A protein surface that mixes charged side chains, nonpolar groups and exposed backbone poses an awkward problem for a binder. Every polar group that gives up its water needs a new partner, while every nonpolar patch has to be covered closely and without strain. Here a nanobody meets that problem on a transglutaminase-like domain-containing protein. All structures and outcomes below are computed predictions, and none comes from an experiment.

Target sequence: MRLSVRHTTNYTFTEPPVHGLQRLRLTPKSTQGQEVLDWTMRFENASQELEYEDQHSNTVTLISVQPDAKHVAVECIGTVETDDKLGVIGKHSGHLPLWCFMGQTRLTRPGPKLRAFLRDIDHSGENKLDFLHRLSDAIRDEVDYTIGSTGVGTTAEEAVERAQGVCQDHAHIFIGAAREVDIPARYVSGYLMMTDRVDQDATHAWAEAYIEELGWVGFDISNGISPDPKYIRVATGRDYRDAAPITGMSLGGQSDGMSVDVAVEQQTTEQ

Starting nanobody: QVQLQESGGGLVQPGGSLRLSCAASGTKIHKRAMGWYRQAPGKERELVASIWALGYLEYAESVEGRFTISRDNVKNTLYLQMNSLKPEDTAMYYCRDDTRNSWGQGTQVTVSS

The predicted pose of the binder on its target:
Amino acid sequence: MRLSVRHTTNYTFTEPPVHGLQRLRLTPKSTQGQEVLDWTMRFENASQELEYEDQHSNTVTLISVQPDAKHVAVECIGTVETDDKLGVIGKHSGHLPLWCFMGQTRLTRPGPKLRAFLRDIDHSGENKLDFLHRLSDAIRDEVDYTIGSTGVGTTAEEAVERAQGVCQDHAHIFIGAAREVDIPARYVSGYLMMTDRVDQDATHAWAEAYIEELGWVGFDISNGISPDPKYIRVATGRDYRDAAPITGMSLGGQSDGMSVDVAVEQQTTEQ
Amino acid sequence: QVQLQESGGGLVQPGGSLRLSCAASGTKIHKRAMGWYRQAPGKERELVASIWALGYLEYAESVEGRFTISRDNVKNTLYLQMNSLKPEDTAMYYCRDDTRNSWGQGTQVTVSS
């Protein structure tokens, strides 16, 4: 499947920063089942300073915000070709060993509510894939998808306690639970094509878990499926903070808000 | 245990319409990816339409514009509205909980003059 992506992120400042640096994780990489054909970034009121690979093998673009800017715009345009691998990404690779994906973070760490939730799910069997599917189902049953109910700093424990969250929260709960039972797991940020609409208000997030016989396997808890060729992986990490599309540092200023416009559509004509 | 019961199949003339229903128990269909599949004699079972937990819709090319998948979360029932039926649509139609890989028993749709 060949997917065309246009992703525009706009954010505004209530007070312009004196100096601003932003790390962008908006550039997908070619991996098993995913080939990046082209990818271009453009900036308004910002300049690219450098591009590097982080410890998670994410492509990071560092930009500087122009002084006194009231807004910044970032536009990504590209084409990615995807193949159906039945939700399997493949064997572990990259700079970090698997055990790095077994350690809890502040965002994923189970507390009393998440541990109680996990105790009600039988994980004593031999089939880890079956357990992970049941875990995904149980999270969806327990935690309603509710836009605006949580923020980027909401922990997995807090989301379970509130019984409300979005794709980020679902992924963090899954990751925390998997790690608690010694299954390596990681956070994924990316795009999802929707055939009933082209324009979307956000990027998507899901989880991957490592199964020795299969490698990394994807789980979209929020949609209740395994990722297919309509998904584009952009960044991975231990949690949202490692994979966040945009993270930044500024001297002075205050951010007012961020708007995201994503368009993903299939290219049906290849010539 | 997930249980899915299809109904609404039958004999219809070309150009006619049918509405299939799938009553579900043991699952909350609005929290699952749900689908309609069909199998014609001598053919493999194929996807007709799906609706994901967050409302994403998917249709086979052969039925796009003619069929509509929907759900009623209060009745916990999945629907397939089939319009402009063709002889090629003749098949056994199955409801499936795609997330849990659970199937209904099927309902026969026959389109003939």
């Amino acid at each position: 499947m060949r997917l065309s992506v246009r992703h525009t992120t706009n954010y505004t400042f209530t007070e312009p920063p004196v100096h601003g640096l932003q790390r962008l994780r908006l550039t997908p990489k070619s991996t098993q089942g995913q080939e990046v054909l082209d990818w271009t970034m453009r900036f308004e009121n910002a300049s690219q300073e450098l591009e590097y690979e982080d410890q998670h093998s994410n492509t990071v673009t560092l930009i500087s915000v122009q002084p006194d800017a009231k807004h910044v715009a970032v536009e990504c345009i590209g084409t990615v070709e995807t193949d159906d691998k039945l939700g399997v990404i493949g064997k572990h690779s990259g700079h970090l060993p698997l055990w790095c994906f077994m350690g809890q973070t502040r965002l994923t760490r189970p507390g009393p509510k998440l541990r109680a939730f996990l105790r009600d799910i039988d994980h004593s069997g031999e089939n880890k894939l079956d357990f992970l599917h049941r875990l995904s189902d149980a999270i969806r049953d327990e935690v309603d998808y509710t836009i605006g109910s949580t923020g980027v700093g909401t922990t997995a424990e807090e989301a379970v306690e509130r019984a409300q969250g979005v794709c980020q929260d679902h992924a963090h709960i899954f990751i925390g639970a998997a790690r608690e039972v010694d299954i390596p797991a990681r956070y994924v940020s990316g795009y999802l094509m929707m055939t009933d609409r082209v324009d979307q208000d956000a990027t998507h997030a899901w989880a991957e878990a490592y199964i020795e016989e299969l490698g990394w396997v994807g789980f979209d808890i929020s949609n209740g499926i395994s990722p297919d060729p309509k998904y584009i992986r952009v960044a991975t990490g231990r949690d949202y903070r490692d994979a966040a599309p945009i993270t930044g540092m500024s001297l002075g200023g205050q951010s007012d808000g961020m708007s995201v416009d994503v368009a993903v559509e299939q290219q049906t004509t290849e010539q | 245990q997930v249980q899915l019961q299809e109904s609404g199949g039958g004999l219809v003339q070309p150009g006619g319409s049918l509405r299939l229903s799938c009553a579900a128990s043991g699952t909350k269909i609005h929290k699952r990816a749900m689908g309609w599949y069909r199998q014609a004699p001598g053919k493999e079972r194929e996807l007709v339409a799906s609706i994901w937990a967050l409302g994403y819709l998917e249709y086979a090319e052969s039925v796009e514009g003619r069929f509509t998948i929907s759900r009623d979360n209060v009745k916990n029932t999945l629907y397939l509205q089939m319009n402009s039926l063709k002889p090629e649509d003749t098949a056994m139609y199955y409801c499936r909980d795609d997330t849990r890989n659970s199937w209904g028993q099927g309902t026969q749709v026959t389109v003939s003059s």

Residues are numbered sequentially along each chain, not by an antibody numbering scheme. Mutations are always in the binder, and each design is made from the best design so far and compared with it. The starting nanobody has no reliably predicted position on the target.

## Design 1: R100K

R100K, in CDR3, ranks worse than the starting nanobody. Lysine keeps the positive charge but replaces the flat guanidinium group with a compact amine that offers fewer ways to hydrogen bond. Neither version settles into a trustworthy pose, so the loss cannot be traced to a contact, and R100 stays.

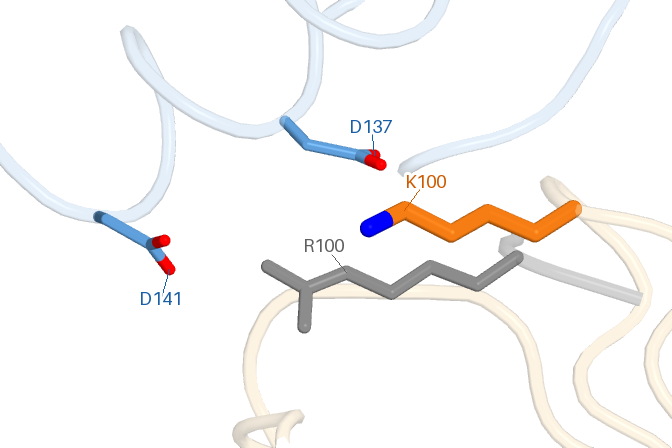
R100K near target D137 and D141, with the old side chain in gray, the new one in orange and the target's residues in blue. Dashes in these pictures mark polar contacts in a single prediction; the text follows the consensus of the predictions, so the two can differ.

## Design 2: L54Y

With L54Y in CDR2, predicted affinity is lower. A branched aliphatic side chain gives way to a longer, rigid ring tipped with a hydroxyl. The change in shape may be unwelcome, but the placement is too uncertain to show why. Leucine is kept.

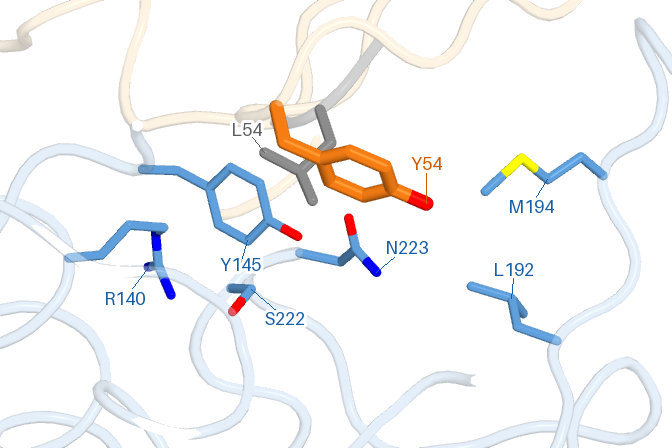
L54Y with target R140, Y145, L192, M194, S222 and N223.

## Design 3: R32N/L54F/E58W

The combination R32N/L54F/E58W comes out behind in the prediction. It removes a positive charge from CDR1 and a negative one from CDR2, where it also adds bulky aromatic rings. No dependable interface emerges, and the result cannot be assigned to any one mutation. None is retained.

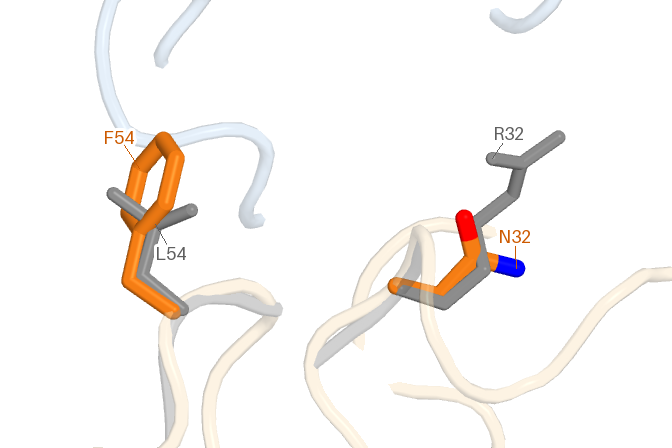
L54F and R32N, with the old binder laid onto the new pose and no target residue close enough to draw.

## Design 4: Y56F

Y56F leaves computed binding about where it was. This CDR2 mutation removes the hydroxyl and preserves the ring, which suggests that the hydroxyl is neither a major help nor the main obstacle. The pose remains unresolved, and the starting sequence is still the best design so far.

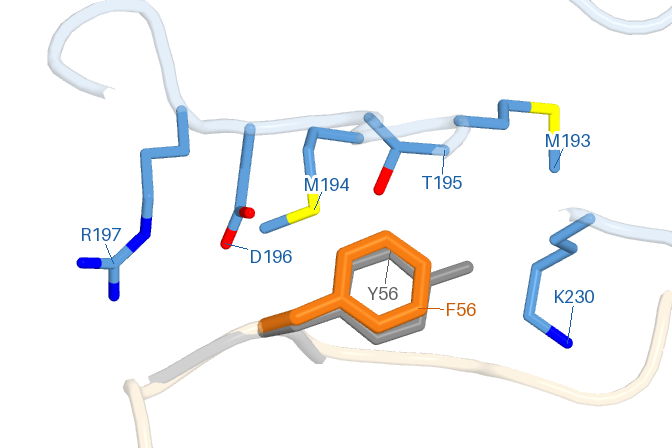
Y56F beside target M193, M194, T195, D196, R197 and K230.

## Design 5: G55V

G55V is predicted to be damaging. Glycine can adopt backbone angles that a β-branched residue such as valine resists, so the mutation may strain the CDR2 loop. That is an inference from general chemistry, since neither design has reliable contacts to inspect. G55 remains.

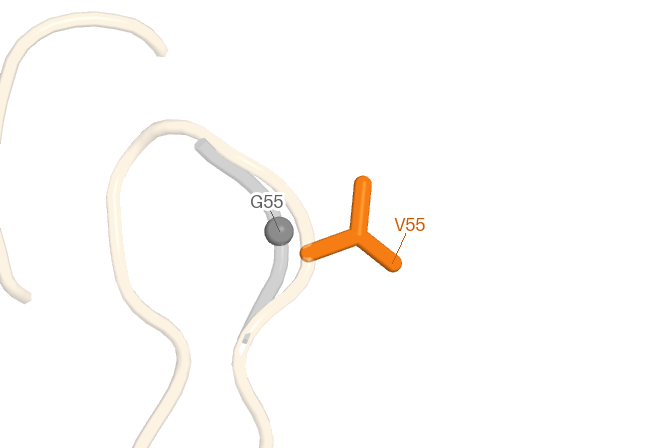
G55V, with the old binder laid onto the new pose and no target residue near enough to show.

## Design 6: R32N/Y56P/E58D

Computed binding goes down with R32N/Y56P/E58D. The design neutralizes position 32 in CDR1, while in CDR2 it constrains the backbone with proline and shortens an acidic side chain. Its position on the target is again uncertain, leaving these effects inseparable, and the set is dropped.

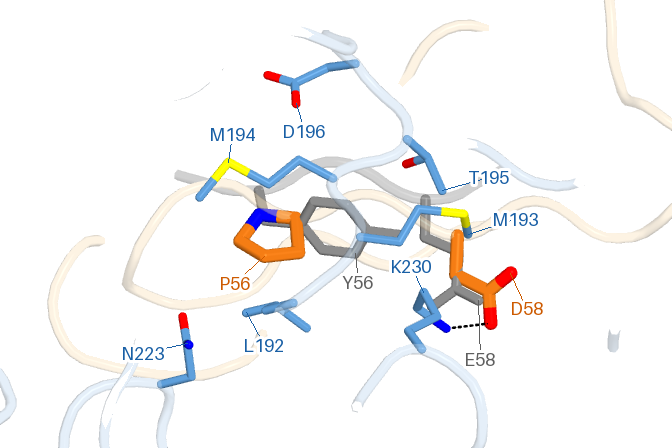
Y56P and E58D with target L192, M193, M194, T195, D196, N223 and K230.

## Design 7: R32H/Y56G/T99F

R32H/Y56G/T99F, which alters every CDR, ranks worse. Histidine replaces a long cation, glycine removes an aromatic side chain, and phenylalanine puts a large ring in place of a small alcohol. Without a credible pose, no contact explains the result. The starting sequence stands.

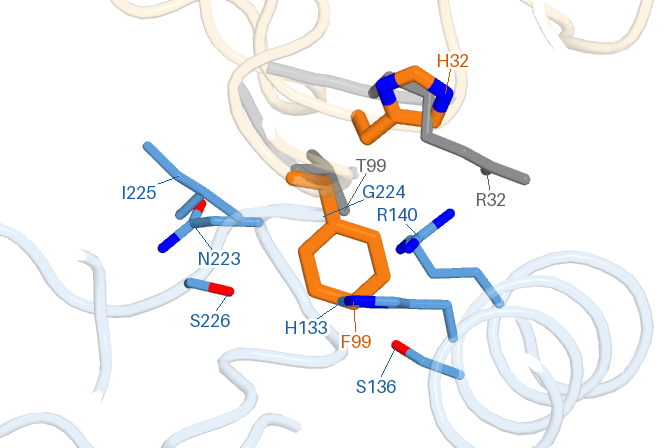
T99F and R32H, with the old binder laid onto the new pose, near target H133, S136, R140, N223, G224, I225 and S226.

## Design 8: Y56I

Predicted affinity is higher with Y56I, and the nanobody now takes up a well-defined pose. Where tyrosine had no reliable contacts, I56 rests against target L192, on a strand, and M194, in a loop. Both are flexible nonpolar partners for an aliphatic side chain.

Phenylalanine is also hydrophobic yet made no real difference here, so the gain probably comes from the compact, branched shape of isoleucine more than from losing the hydroxyl. This becomes the best design so far.

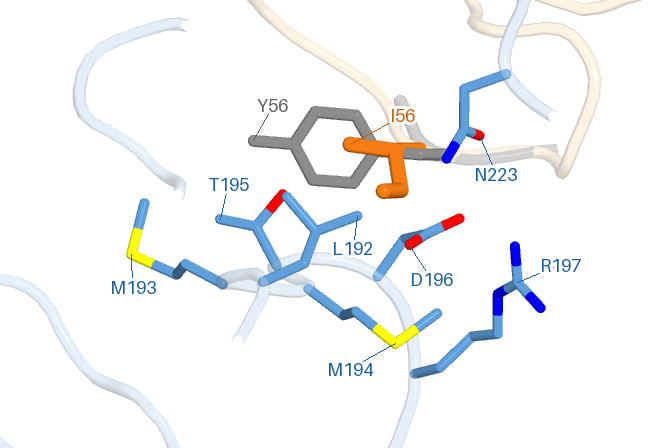
Y56I among target L192, M193, M194, T195, D196, R197 and N223.

## Design 9: E58A

E58A comes out behind in the prediction. In the best design so far, E58 of CDR2 lies against target K230 and forms a salt bridge with it, although it also sits near the like charge of target D228. Alanine can make no such bridge, and the pose becomes uncertain again. The attraction to K230 appears to outweigh the repulsion from D228, and glutamate is kept.

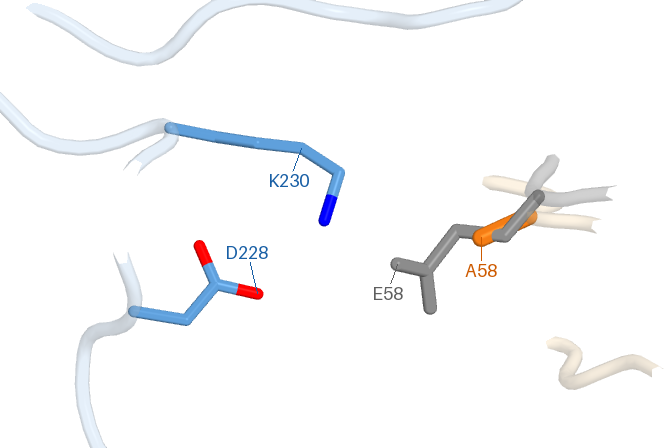
E58A facing target D228 and K230.

## Design 10: E58D

E58D is predicted to be tolerated, with essentially no change in rank. Aspartate is one methylene shorter, but it still touches target K230, pairs with its charge and lies close to D228. The long, flexible lysine can presumably accommodate either acid. Together with the alanine result, this suggests that the carboxylate matters more than its reach. The best design so far retains E58.

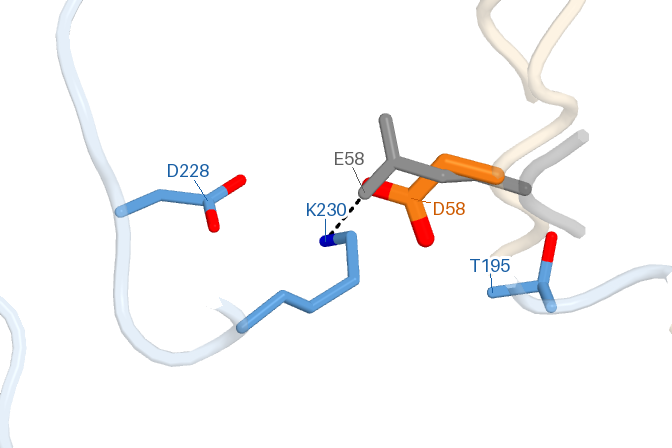
E58D with target T195, D228 and K230.

## Design 11: H30N

H30N makes no appreciable difference to predicted affinity. Histidine at this CDR1 position only grazes target R140, and asparagine does the same. Exchanging one polar group for another at the rim, where both are probably well hydrated, leaves little to gain or lose. H30 stays.

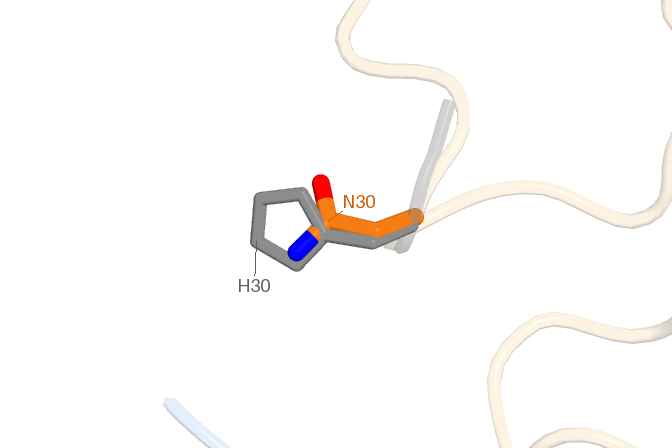
H30N, with no target residue close enough to be drawn.

## Design 12: L54T

Computed binding falls sharply with L54T. Binder L54 packs against target Y145, S222 and N223, and its backbone hydrogen bonds to N223. With threonine the complex no longer has a dependable pose.

Threonine is shorter, more polar and branched next to the backbone, so it probably cannot cover the same surface. Since the larger tyrosine also ranked worse in the starting nanobody, the position seems to favor the size and shape of leucine, which is retained.

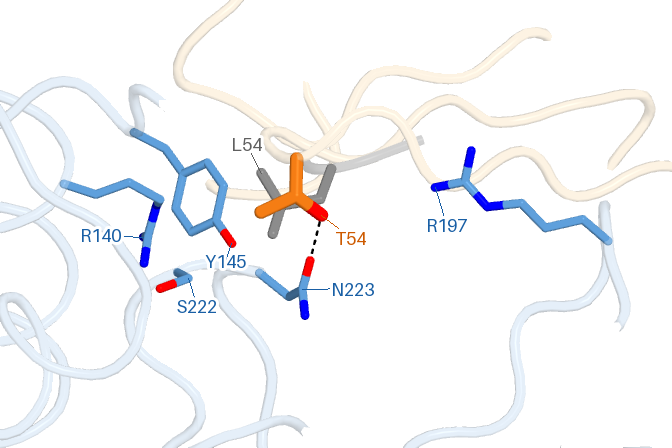
L54T near target R140, Y145, R197, S222 and N223.

## Design 13: R32S/E58D/T99S

R32S/E58D/T99S ranks far better and becomes the best design so far. Binder R32 had formed salt bridges with D137 and D141 on a target helix, whereas S32 merely brushes R140. D58 preserves the pairing with target K230. In CDR3, S99 keeps the hydrogen bond that threonine made to the backbone of target G224, but no longer packs against that residue.

Other contacts shift too. Binder K31 gives up its packing on target R140 and its hydrogen bond to the backbone of D141. It now hydrogen bonds to R140 through its own backbone and also bonds to the backbone of R140. Binder L54 loses its backbone bond to target N223, and binder R100 comes near the like charge of R140.

The prediction therefore improves despite lost salt bridges. Smaller side chains at 32 and 99 may let the loops settle more comfortably against the helix. E58D was neutral alone, which points toward the serines, but neither was tested separately and neither can take the credit.

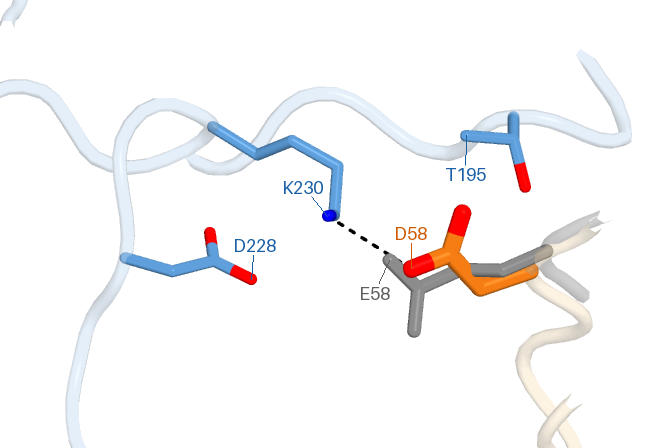
The E58D mutation of this design, with target T195, D228 and K230.

## Design 14: D98I

D98I is predicted to be advantageous and is carried forward. Neither aspartate nor isoleucine at this CDR3 position makes a lasting contact with the target. The one gain lies elsewhere, as binder I56 packs steadily against target L192 again. Removing a charge or adding a branched side chain might stabilize the binder's loops, but the contacts do not establish the cause.

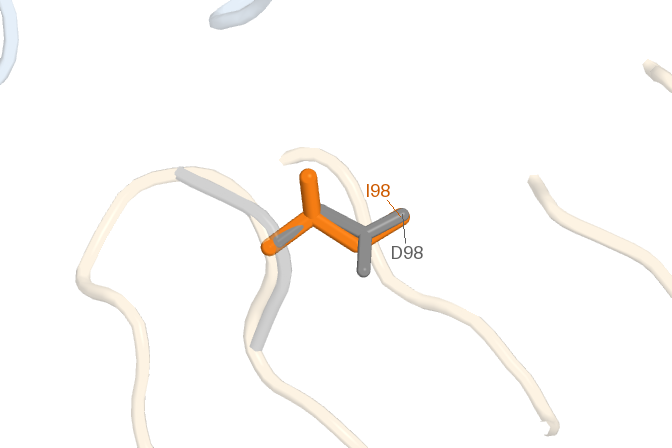
D98I, with no target residue near enough to appear.

## Design 15: S99G

Predicted affinity is much lower with S99G. In the best design so far, S99 hydrogen bonds both to target R140 and to the backbone of G224, linking a helix and a loop. Glycine loses these bonds and makes only glancing contact with target H133, D137 and G224. Binder K31 also switches its hydrogen bond from the backbone of R140 to that of D141.

The missing hydroxyl is a likely cause, perhaps compounded by a more flexible CDR3. Serine is kept.

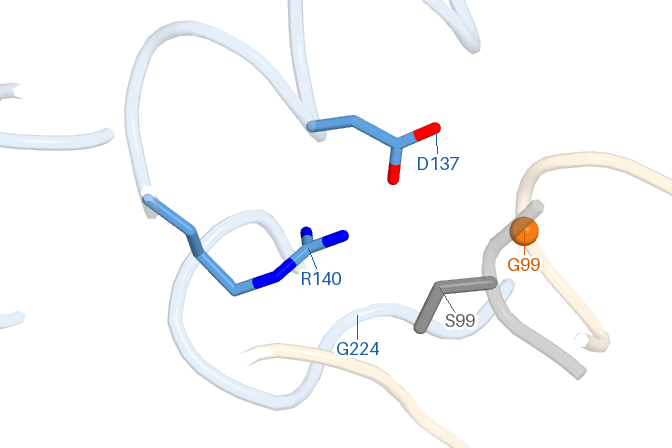
S99G beside target D137, R140 and G224.

## Design 16: S99N

S99N falls far behind in the prediction. Asparagine still hydrogen bonds to target R140 and the G224 backbone, and it adds packing against G224, so the contacts alone do not explain the loss. The larger amide may crowd the site or bond with poorer geometry. Read alongside glycine, the result suggests that position 99 needs a polar group on a very small side chain. S99 remains.

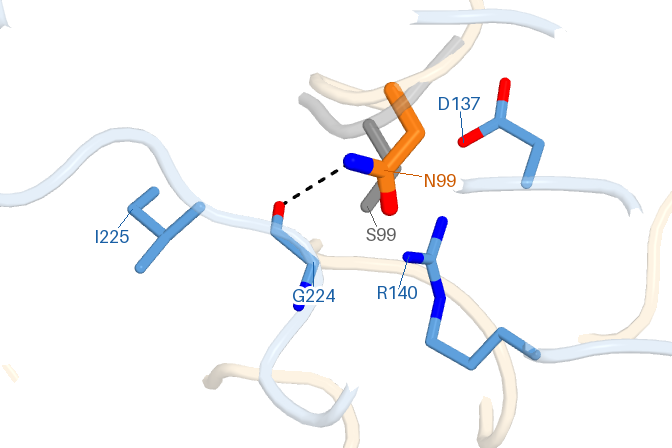
S99N with target D137, R140, G224 and I225.

## Design 17: A33M

With A33M in CDR1, computed binding drops steeply. Alanine lightly touches target N223, G224 and I225. Methionine packs against I225, but binder W52 loses its contact with target D228, and binder A53 loses its backbone-to-backbone hydrogen bond with N223. Binder K31 also moves from the backbone of target R140 to D141, where it packs and hydrogen bonds to the backbone.

The longer side chain seems to act as a wedge, gaining a local contact while displacing its neighbors. A33 is kept.

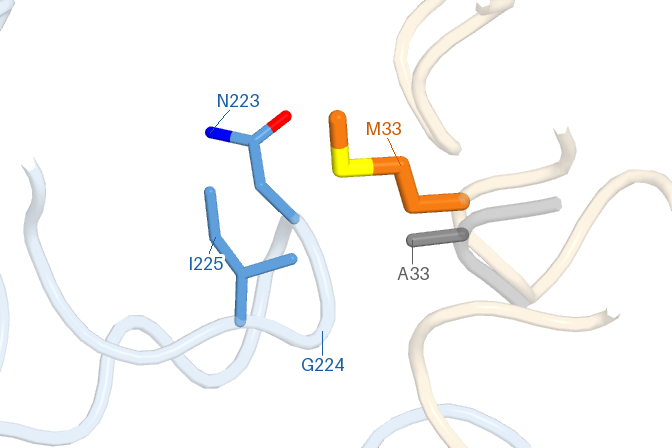
A33M against target N223, G224 and I225.

## What the predictions favor

The best design overall is design 14, carrying R32S/Y56I/E58D/D98I/T99S. It ranks far better than the starting nanobody, and its interface is predicted with confidence.

Final nanobody: QVQLQESGGGLVQPGGSLRLSCAASGTKIHKSAMGWYRQAPGKERELVASIWALGILDYAESVEGRFTISRDNVKNTLYLQMNSLKPEDTAMYYCRDISRNSWGQGTQVTVSS

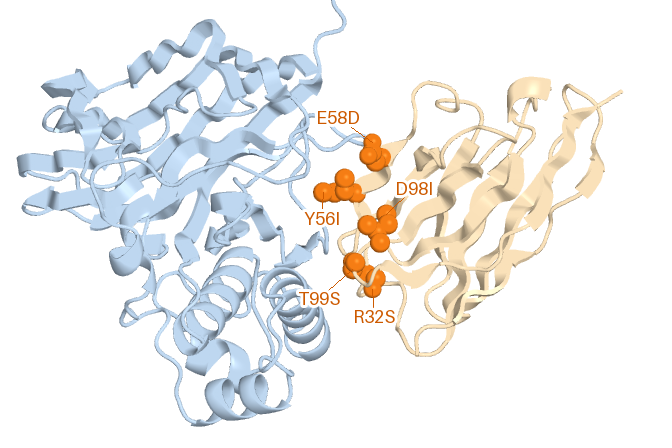
The whole final complex, with the target in pale blue, the binder in pale orange and the side chains that differ from the start as orange spheres.

The predictions favor a closely fitted, largely nonpolar CDR2. Leucine at 54 covers target Y145, S222 and N223, and isoleucine at 56 suits L192 and M194. Binder W52, never varied, spreads its ring across target L192, N223, I225, D228, K230 and Y231. The backbones of binder A53 and L57 add hydrogen bonds to target N223 and T195, respectively.

Around this core, the target calls for well-placed polar groups. An acid of either length at 58 pairs with K230, and serine at 99 links R140 to the backbone of G224. Binder K31 forms a salt bridge with target D144 and hydrogen bonds with R140, while binder R100 lies on D137 and pairs with D141. The favored design also has isoleucine at 98, which seems to act indirectly, and serine at 32, whose separate contribution is unknown.

The changes to avoid are added bulk at 33, valine at 55, tyrosine or threonine at 54, loss of the acid at 58, glycine or asparagine at 99 and, less certainly, lysine at 100. On this surface, predicted binding favors side chains that fit without disturbing their neighbors, even over those that make additional contacts.